Student: The target is an InsQ/TnpB family RNA-guided endonuclease from Paenibacillus, possibly just one domain of it.

Target sequence: MQITYQFRLYPTPEQEERMIRTLILCRKLYNRAKEQRDTVYNQDGKTVTYAKQQNELPAFKKEFPEYKEVHSQVLQDCLRRLDDAYQRFFRGDAGFPHYKSADRYLSPLHTLSLVR

The starting minibinder: PYDYTLEQTGEPTPNGLPVRITADGKEFDVKVYPELIDGRLYLNVVRDVQPEDDEDSLRLLREVSQQATNDLLDIVLPYPGMYLFPQ

Modelled complex:
């Protein structure tokens, strides 16, 4: 049996900024990784794998040092979600994966600032 | 007000971040995750009820969790990409 206790949170402006920053970085990584998969497939007919994209993370963080602030587990989860989306598409269980839009992510968190 | 400790006990999972809450000599392994509901941010504390859990211990867990919400937010703060990132 599971019990869930739910509590309203009141993030500080600093906490909110950190959450928004992390979500922006995750969205950008997801969309960049998706663009890579689509571009390589369209140009070369080859499939980019999760393992390849995960192995590129150290070089990616070197080029974009802001991603050093995000735990590797979070970055790996972003790439895994993308891989899962393509696997579902290839199996016929879902449509073609979509880019993640800023409006979908940032609007709810912007509303948190207004409620404060 | 309770004296409590909070410890992340494992890697984040899709079902929440594993955290151990200790208070009044009792130890609770829980999963915690943030959630947006109608533009408001909430913290979920999930307990798989154990045989040793009784009404008093679960009340303690709820009250400690309520007191510790800001500290629990700080523990989950690195992981909003896991829990607040739309599918």

What is the site like?

Tutor: The target offers a strand running from Gln2 to Arg8 and a helical surface mixing nonpolar and charged residues. A binder strand pairs with the former, while helices and loops cover the rest. All structures and effects here are computed, with outcomes resting on how a prediction model rates the interface.

Student: The first design puts alanine in place of Leu43 and valine in place of Leu84. These leucines touch the target's Leu9 and Leu23, respectively.

Tutor: Predicted affinity is lower. Ala43 keeps its contact and its backbone hydrogen bond to target Phe7, but Val84 leaves Leu23 for the target's Arg81, Ser113 and Val115. Smaller side chains may fill the interface less well, though either mutation could be responsible. The starting design remains the template, the best so far on which mutations are made.

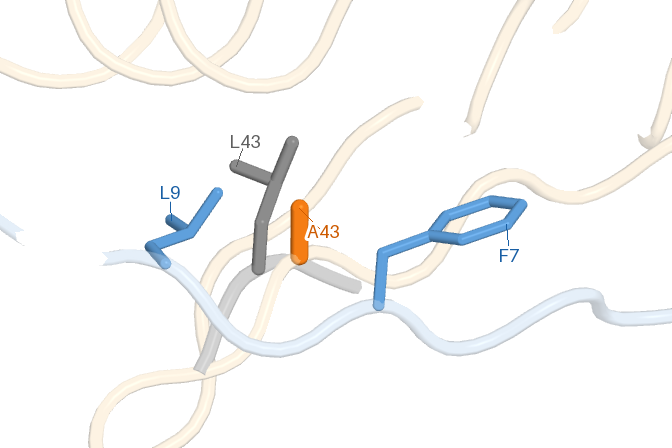
Alanine in place of Leu43 near target Phe7 and Leu9, with the old side chain gray, the new one orange and target residues blue. Only one of the repeated predictions is pictured each time, with dashes for its possible hydrogen bonds; the text goes by what most predictions agree on, which may be fewer bonds.

Student: What about lysine in place of Arg62, which lies against target Tyr5 and Phe7, with methionine in place of Leu84, the partner of target Leu23?

Tutor: The pair is predicted to be harmless, but is not kept. Lys62 meets the same rings, probably because it is also long and positive. Met84 only grazes Leu23, so close contact there seems dispensable.

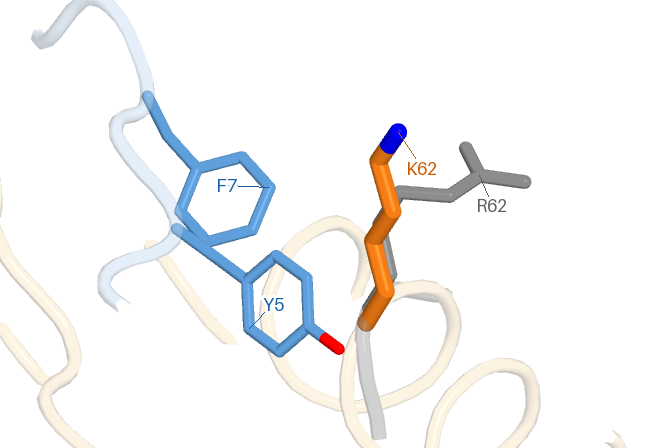
Lysine in place of Arg62, beside target Tyr5 and Phe7.

Student: And phenylalanine in place of Leu61, which rests on target Tyr5?

Tutor: Predicted affinity is about the same, so the template stands. Phe61 still touches Tyr5, and the spot appears to accept either nonpolar side chain.

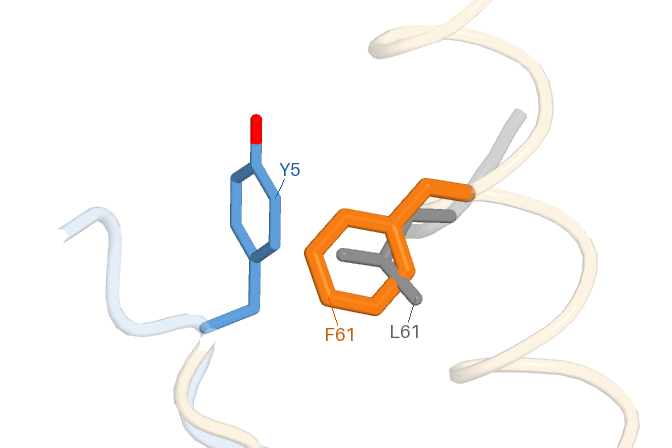
Phenylalanine in place of Leu61, next to target Tyr5.

Student: Next come proline in place of Leu58 and asparagine in place of Asp74. Leu58 hydrogen-bonds through its backbone to target Tyr5, and Asp74 bonds to target Gln15.

Tutor: Predicted affinity increases, and this becomes the template. Both bonds persist, and binder Asn70 adds one to Gln15. Proline might steady the binder's helix near its start, or the neutral amide might suit Gln15's surroundings, but their contributions cannot be separated.

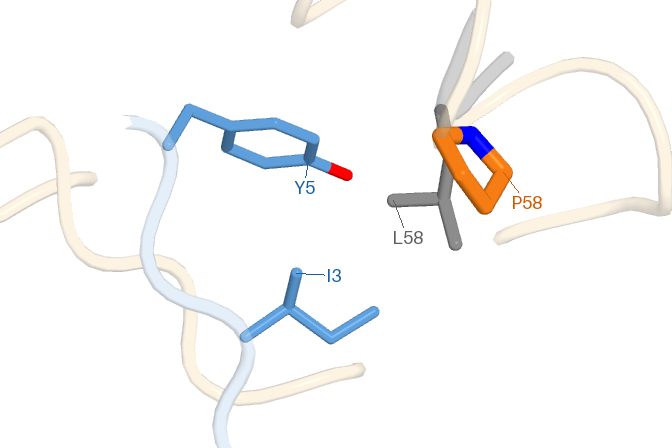
Proline in place of Leu58, with target Ile3 and Tyr5.

Student: Suppose we put arginine in place of Gln66, which touches target Phe7, and glutamate in place of Leu77, which touches target Gln15, Arg18 and Met19.

Tutor: That design is expected to be a weaker binder and is dropped. Arg66 stays on Phe7, while Glu77 forms a salt bridge with Arg18 and still reaches Met19. A charge beside that nonpolar methionine may be costly, although this design alone cannot assign blame.

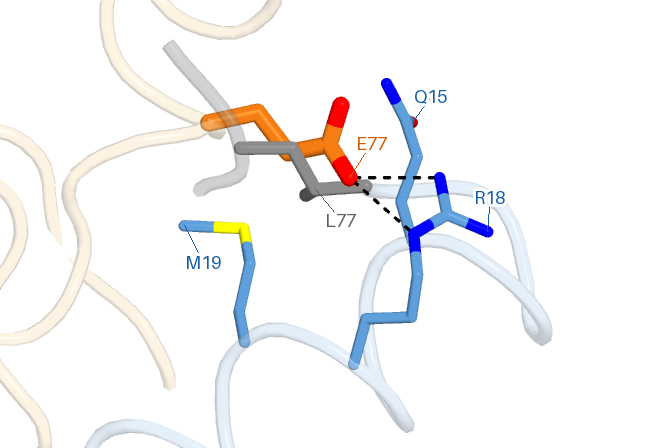
Glutamate in place of Leu77, among target Gln15, Arg18 and Met19.

Student: How about phenylalanine in place of Tyr42 and leucine in place of Val49? Tyr42 covers target Gln6, Phe7 and Arg8. Val49 touches target Met1 and Ile3, with a backbone bond to Met1.

Tutor: The model finds it about as likely to bind, and the template stays. Phe42 keeps the same neighbors, suggesting the hydroxyl adds little. Leu49 loses Ile3 but holds on to Met1.

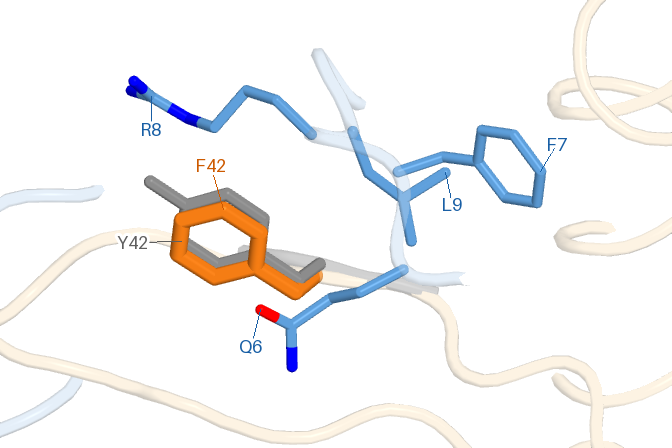
Phenylalanine in place of Tyr42, along target Gln6 to Leu9.

Student: What if phenylalanine in place of Tyr42 comes instead with glutamine in place of Asp48, which hydrogen-bonds to target Gln2?

Tutor: Predicted affinity hardly moves, so neither is adopted. Phe42 behaves as before, and Gln48 merely brushes the target's Met1 and Gln2. The lost bond, near the end of the paired strands, apparently matters little.

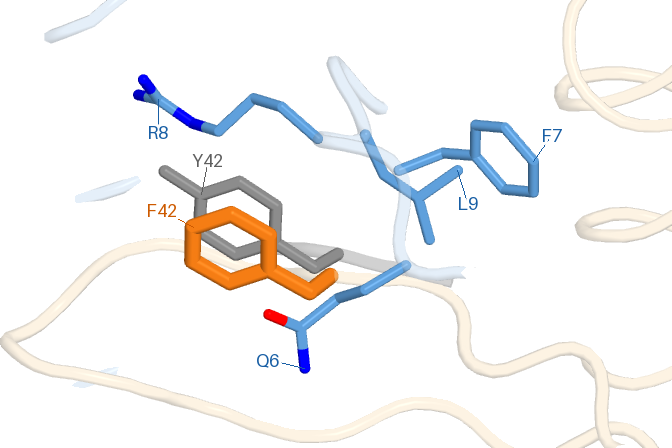
Phenylalanine in place of Tyr42, with target Gln6, Phe7, Arg8 and Leu9.

Student: Now take tyrosine in place of Pro58, whose backbone bonds to target Tyr5, and isoleucine in place of Gln66, which lies on target Phe7.

Tutor: Together they are predicted to be harmless, without displacing the template. Tyr58 keeps the bond and adds contact with target Ile3, while Ile66 remains on Phe7. Leucine, proline and tyrosine all support that backbone bond, so it does not seem to need a particular side chain.

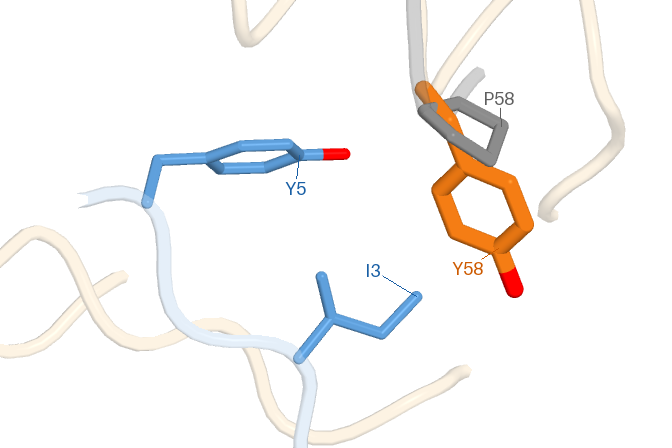
Tyrosine in place of Pro58, near target Ile3 and Tyr5.

Student: What does threonine in place of Tyr79 do? The tyrosine touches target His71 and Val74.

Tutor: Predicted affinity decreases, and the tyrosine stays. Thr79 reaches only Val74, and binder Pro80 loses target Thr22. The large ring probably spans a gap that threonine cannot.

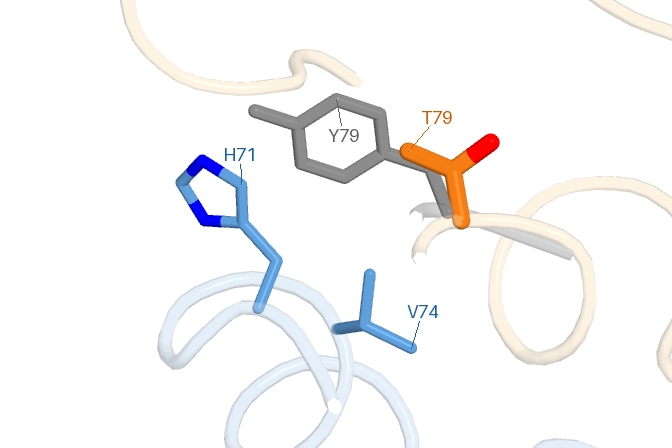
Threonine in place of Tyr79, with target His71 and Val74.

Student: And arginine in place of Pro14, a loop residue with no consistent target contact?

Tutor: This mutation is predicted to be helpful and joins the template. Arg14 lies against target Asp77 and forms salt bridges with it and target Asp84. Reaching those acids with a long, positive side chain likely outweighs repulsion from the target's nearby Arg81.

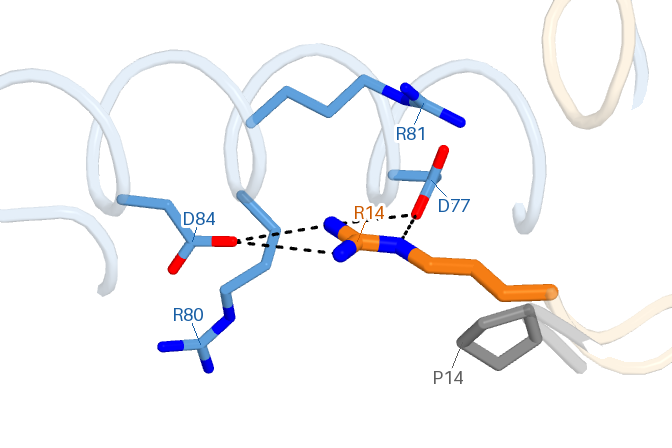
Arginine in place of Pro14, with target Asp77, Arg80, Arg81 and Asp84.

Student: What about aspartate in place of Glu11, which currently hydrogen-bonds to target His71?

Tutor: Predicted affinity is essentially unchanged, and so is the template. The shorter Asp11 gives up that bond and touches target Gln73 instead, which suggests the bond is optional.

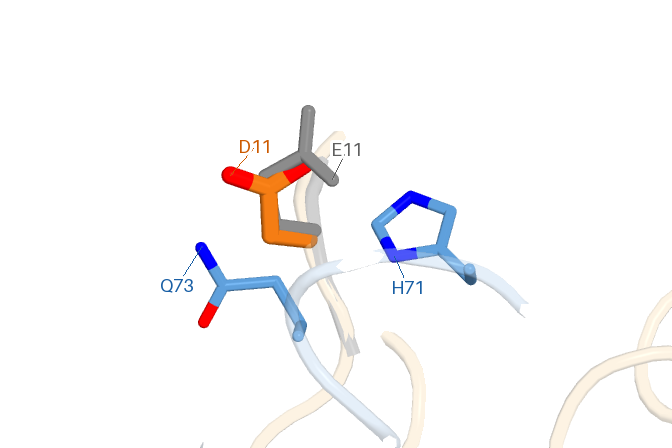
Aspartate in place of Glu11, near target His71 and Gln73.

Student: Consider glutamate in place of Leu77 by itself. The leucine still sits against target Gln15, Arg18 and Met19.

Tutor: It is less likely to bind, by the model, so leucine is retained. Glu77 hydrogen-bonds to Gln15 and forms a salt bridge with Arg18, but both it and binder Leu41 lose Met19. Both designs with this glutamate have lower predicted affinity, suggesting that the salt bridge cannot make up for leucine's nonpolar fit.

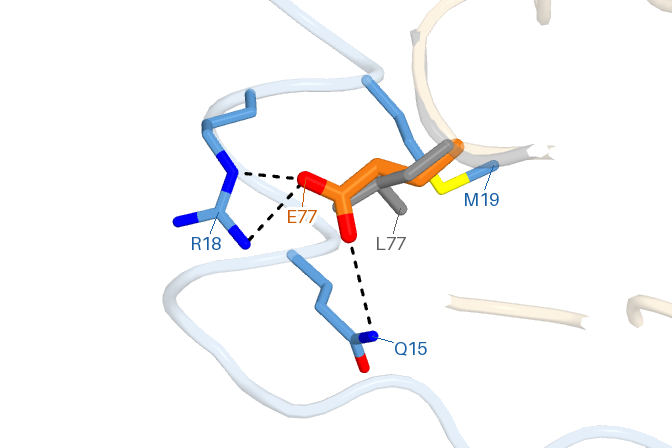
Glutamate in place of Leu77, facing target Gln15, Arg18 and Met19.

Student: And arginine in place of Asp3, which has no lasting contact with the target?

Tutor: The charge reversal is predicted to be harmless and is not carried forward. Arg3 finds no regular partner either, so it is probably too distant to matter.

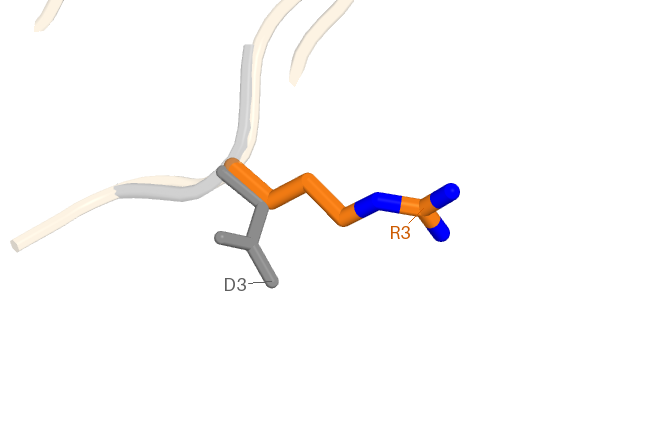
Arginine in place of Asp3, with no target residue close enough to draw.

Student: Next are phenylalanine in place of Arg40, which lies against the like-charged target Arg8, and arginine in place of Asn74, which hydrogen-bonds to target Gln15.

Tutor: Predicted affinity stays level, leaving the template as it is. Phe40 touches Arg8 without the repulsion, but Arg74 only skims Gln15, and binder Asn70 loses its bond there too. A gain and a loss may cancel, or neither may matter much.

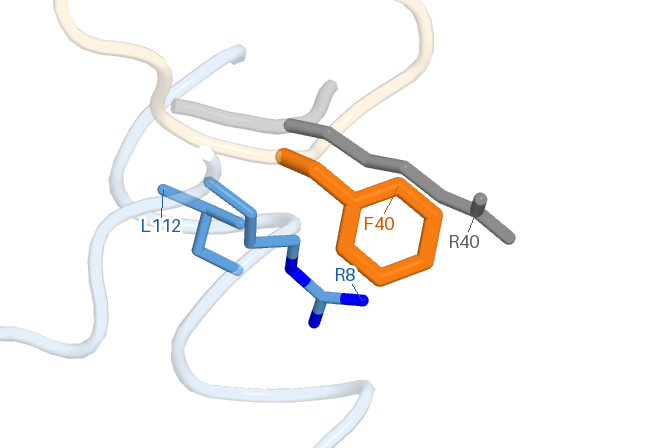
Phenylalanine in place of Arg40, with target Arg8 and Leu112.

Student: What happens with phenylalanine in place of Val45 and glutamine in place of Leu84? Val45 touches target Phe7 and has a backbone bond to target Tyr5, while Leu84 meets target Leu23.

Tutor: Predicted affinity is far lower, and the design is set aside. Phe45 keeps the bond and presses on both rings, while Gln84 leaves Leu23 and scarcely reaches target Arg81. Binder residues 11, 12 and 14 also lose contacts. The bulky ring may shift the binder, or glutamine may be too polar for its spot, and neither is tested alone.

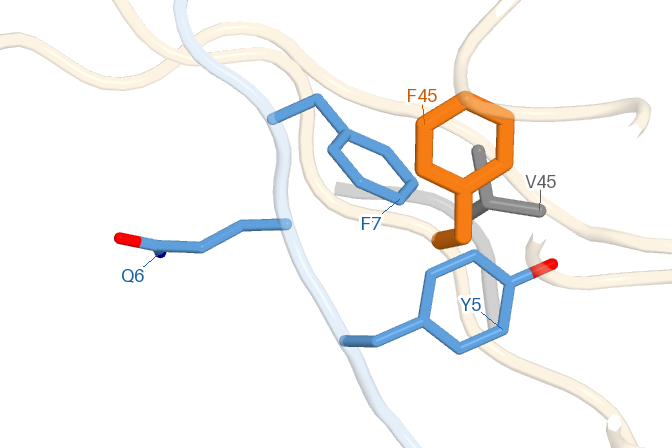
Phenylalanine in place of Val45 by target Tyr5, Gln6 and Phe7, with the old binder laid onto the new pose.

Student: And valine in place of Gly81? The glycine just skims target Thr22, Leu23, Cys26, Val74 and Asp77.

Tutor: It is predicted to be harmful, so glycine stays. Val81 makes fuller contact with Thr22, Leu23, Cys26 and Val74, yet binder residues 11, 12 and 14 again lose contacts. The space may be too tight for valine, nudging the binder out of position.

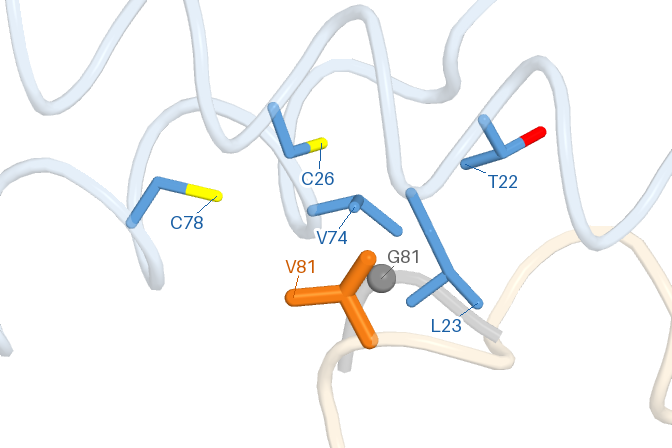
Valine in place of Gly81, amid target Thr22, Leu23, Cys26, Val74 and Cys78.

Student: Which design comes out best?

Tutor: The one with arginine in place of Pro14, proline in place of Leu58 and asparagine in place of Asp74. Its interface is confidently modelled, and it is expected to be a stronger binder than the start.

Its sequence: PYDYTLEQTGEPTRNGLPVRITADGKEFDVKVYPELIDGRLYLNVVRDVQPEDDEDSPRLLREVSQQATNDLLNIVLPYPGMYLFPQ

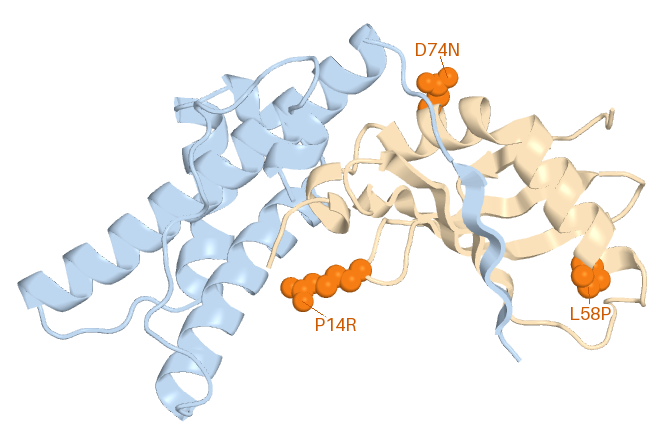
The final complex, with the target pale blue, the binder pale orange and side chains that differ from the start as orange spheres.

Student: So what does this target want from a binder?

Tutor: The modelled interface rests on backbone pairing of binder residues 41 to 49 with the target's first strand, a helix covering the target's Tyr5, Phe7 and Gln15, and binder residues 79 to 87 against the target's helices. There, Phe85 has a broad footprint, though it is never mutated.

In the binder, the predictions favor arginine at 14 for the target's aspartates, nonpolar leucine at 77 by target Met19, a large ring at 79 by target His71, and tiny glycine at 81. They favor Pro58 and Asn74 as a pair, although both positions tolerate alternatives, as do 42, 61 and 62.

They argue against glutamate at 77, threonine at 79 and valine at 81, and against combining Ala43 with Val84 or Phe45 with Gln84. An added salt bridge or closer contact appears to help only when the surrounding fit survives.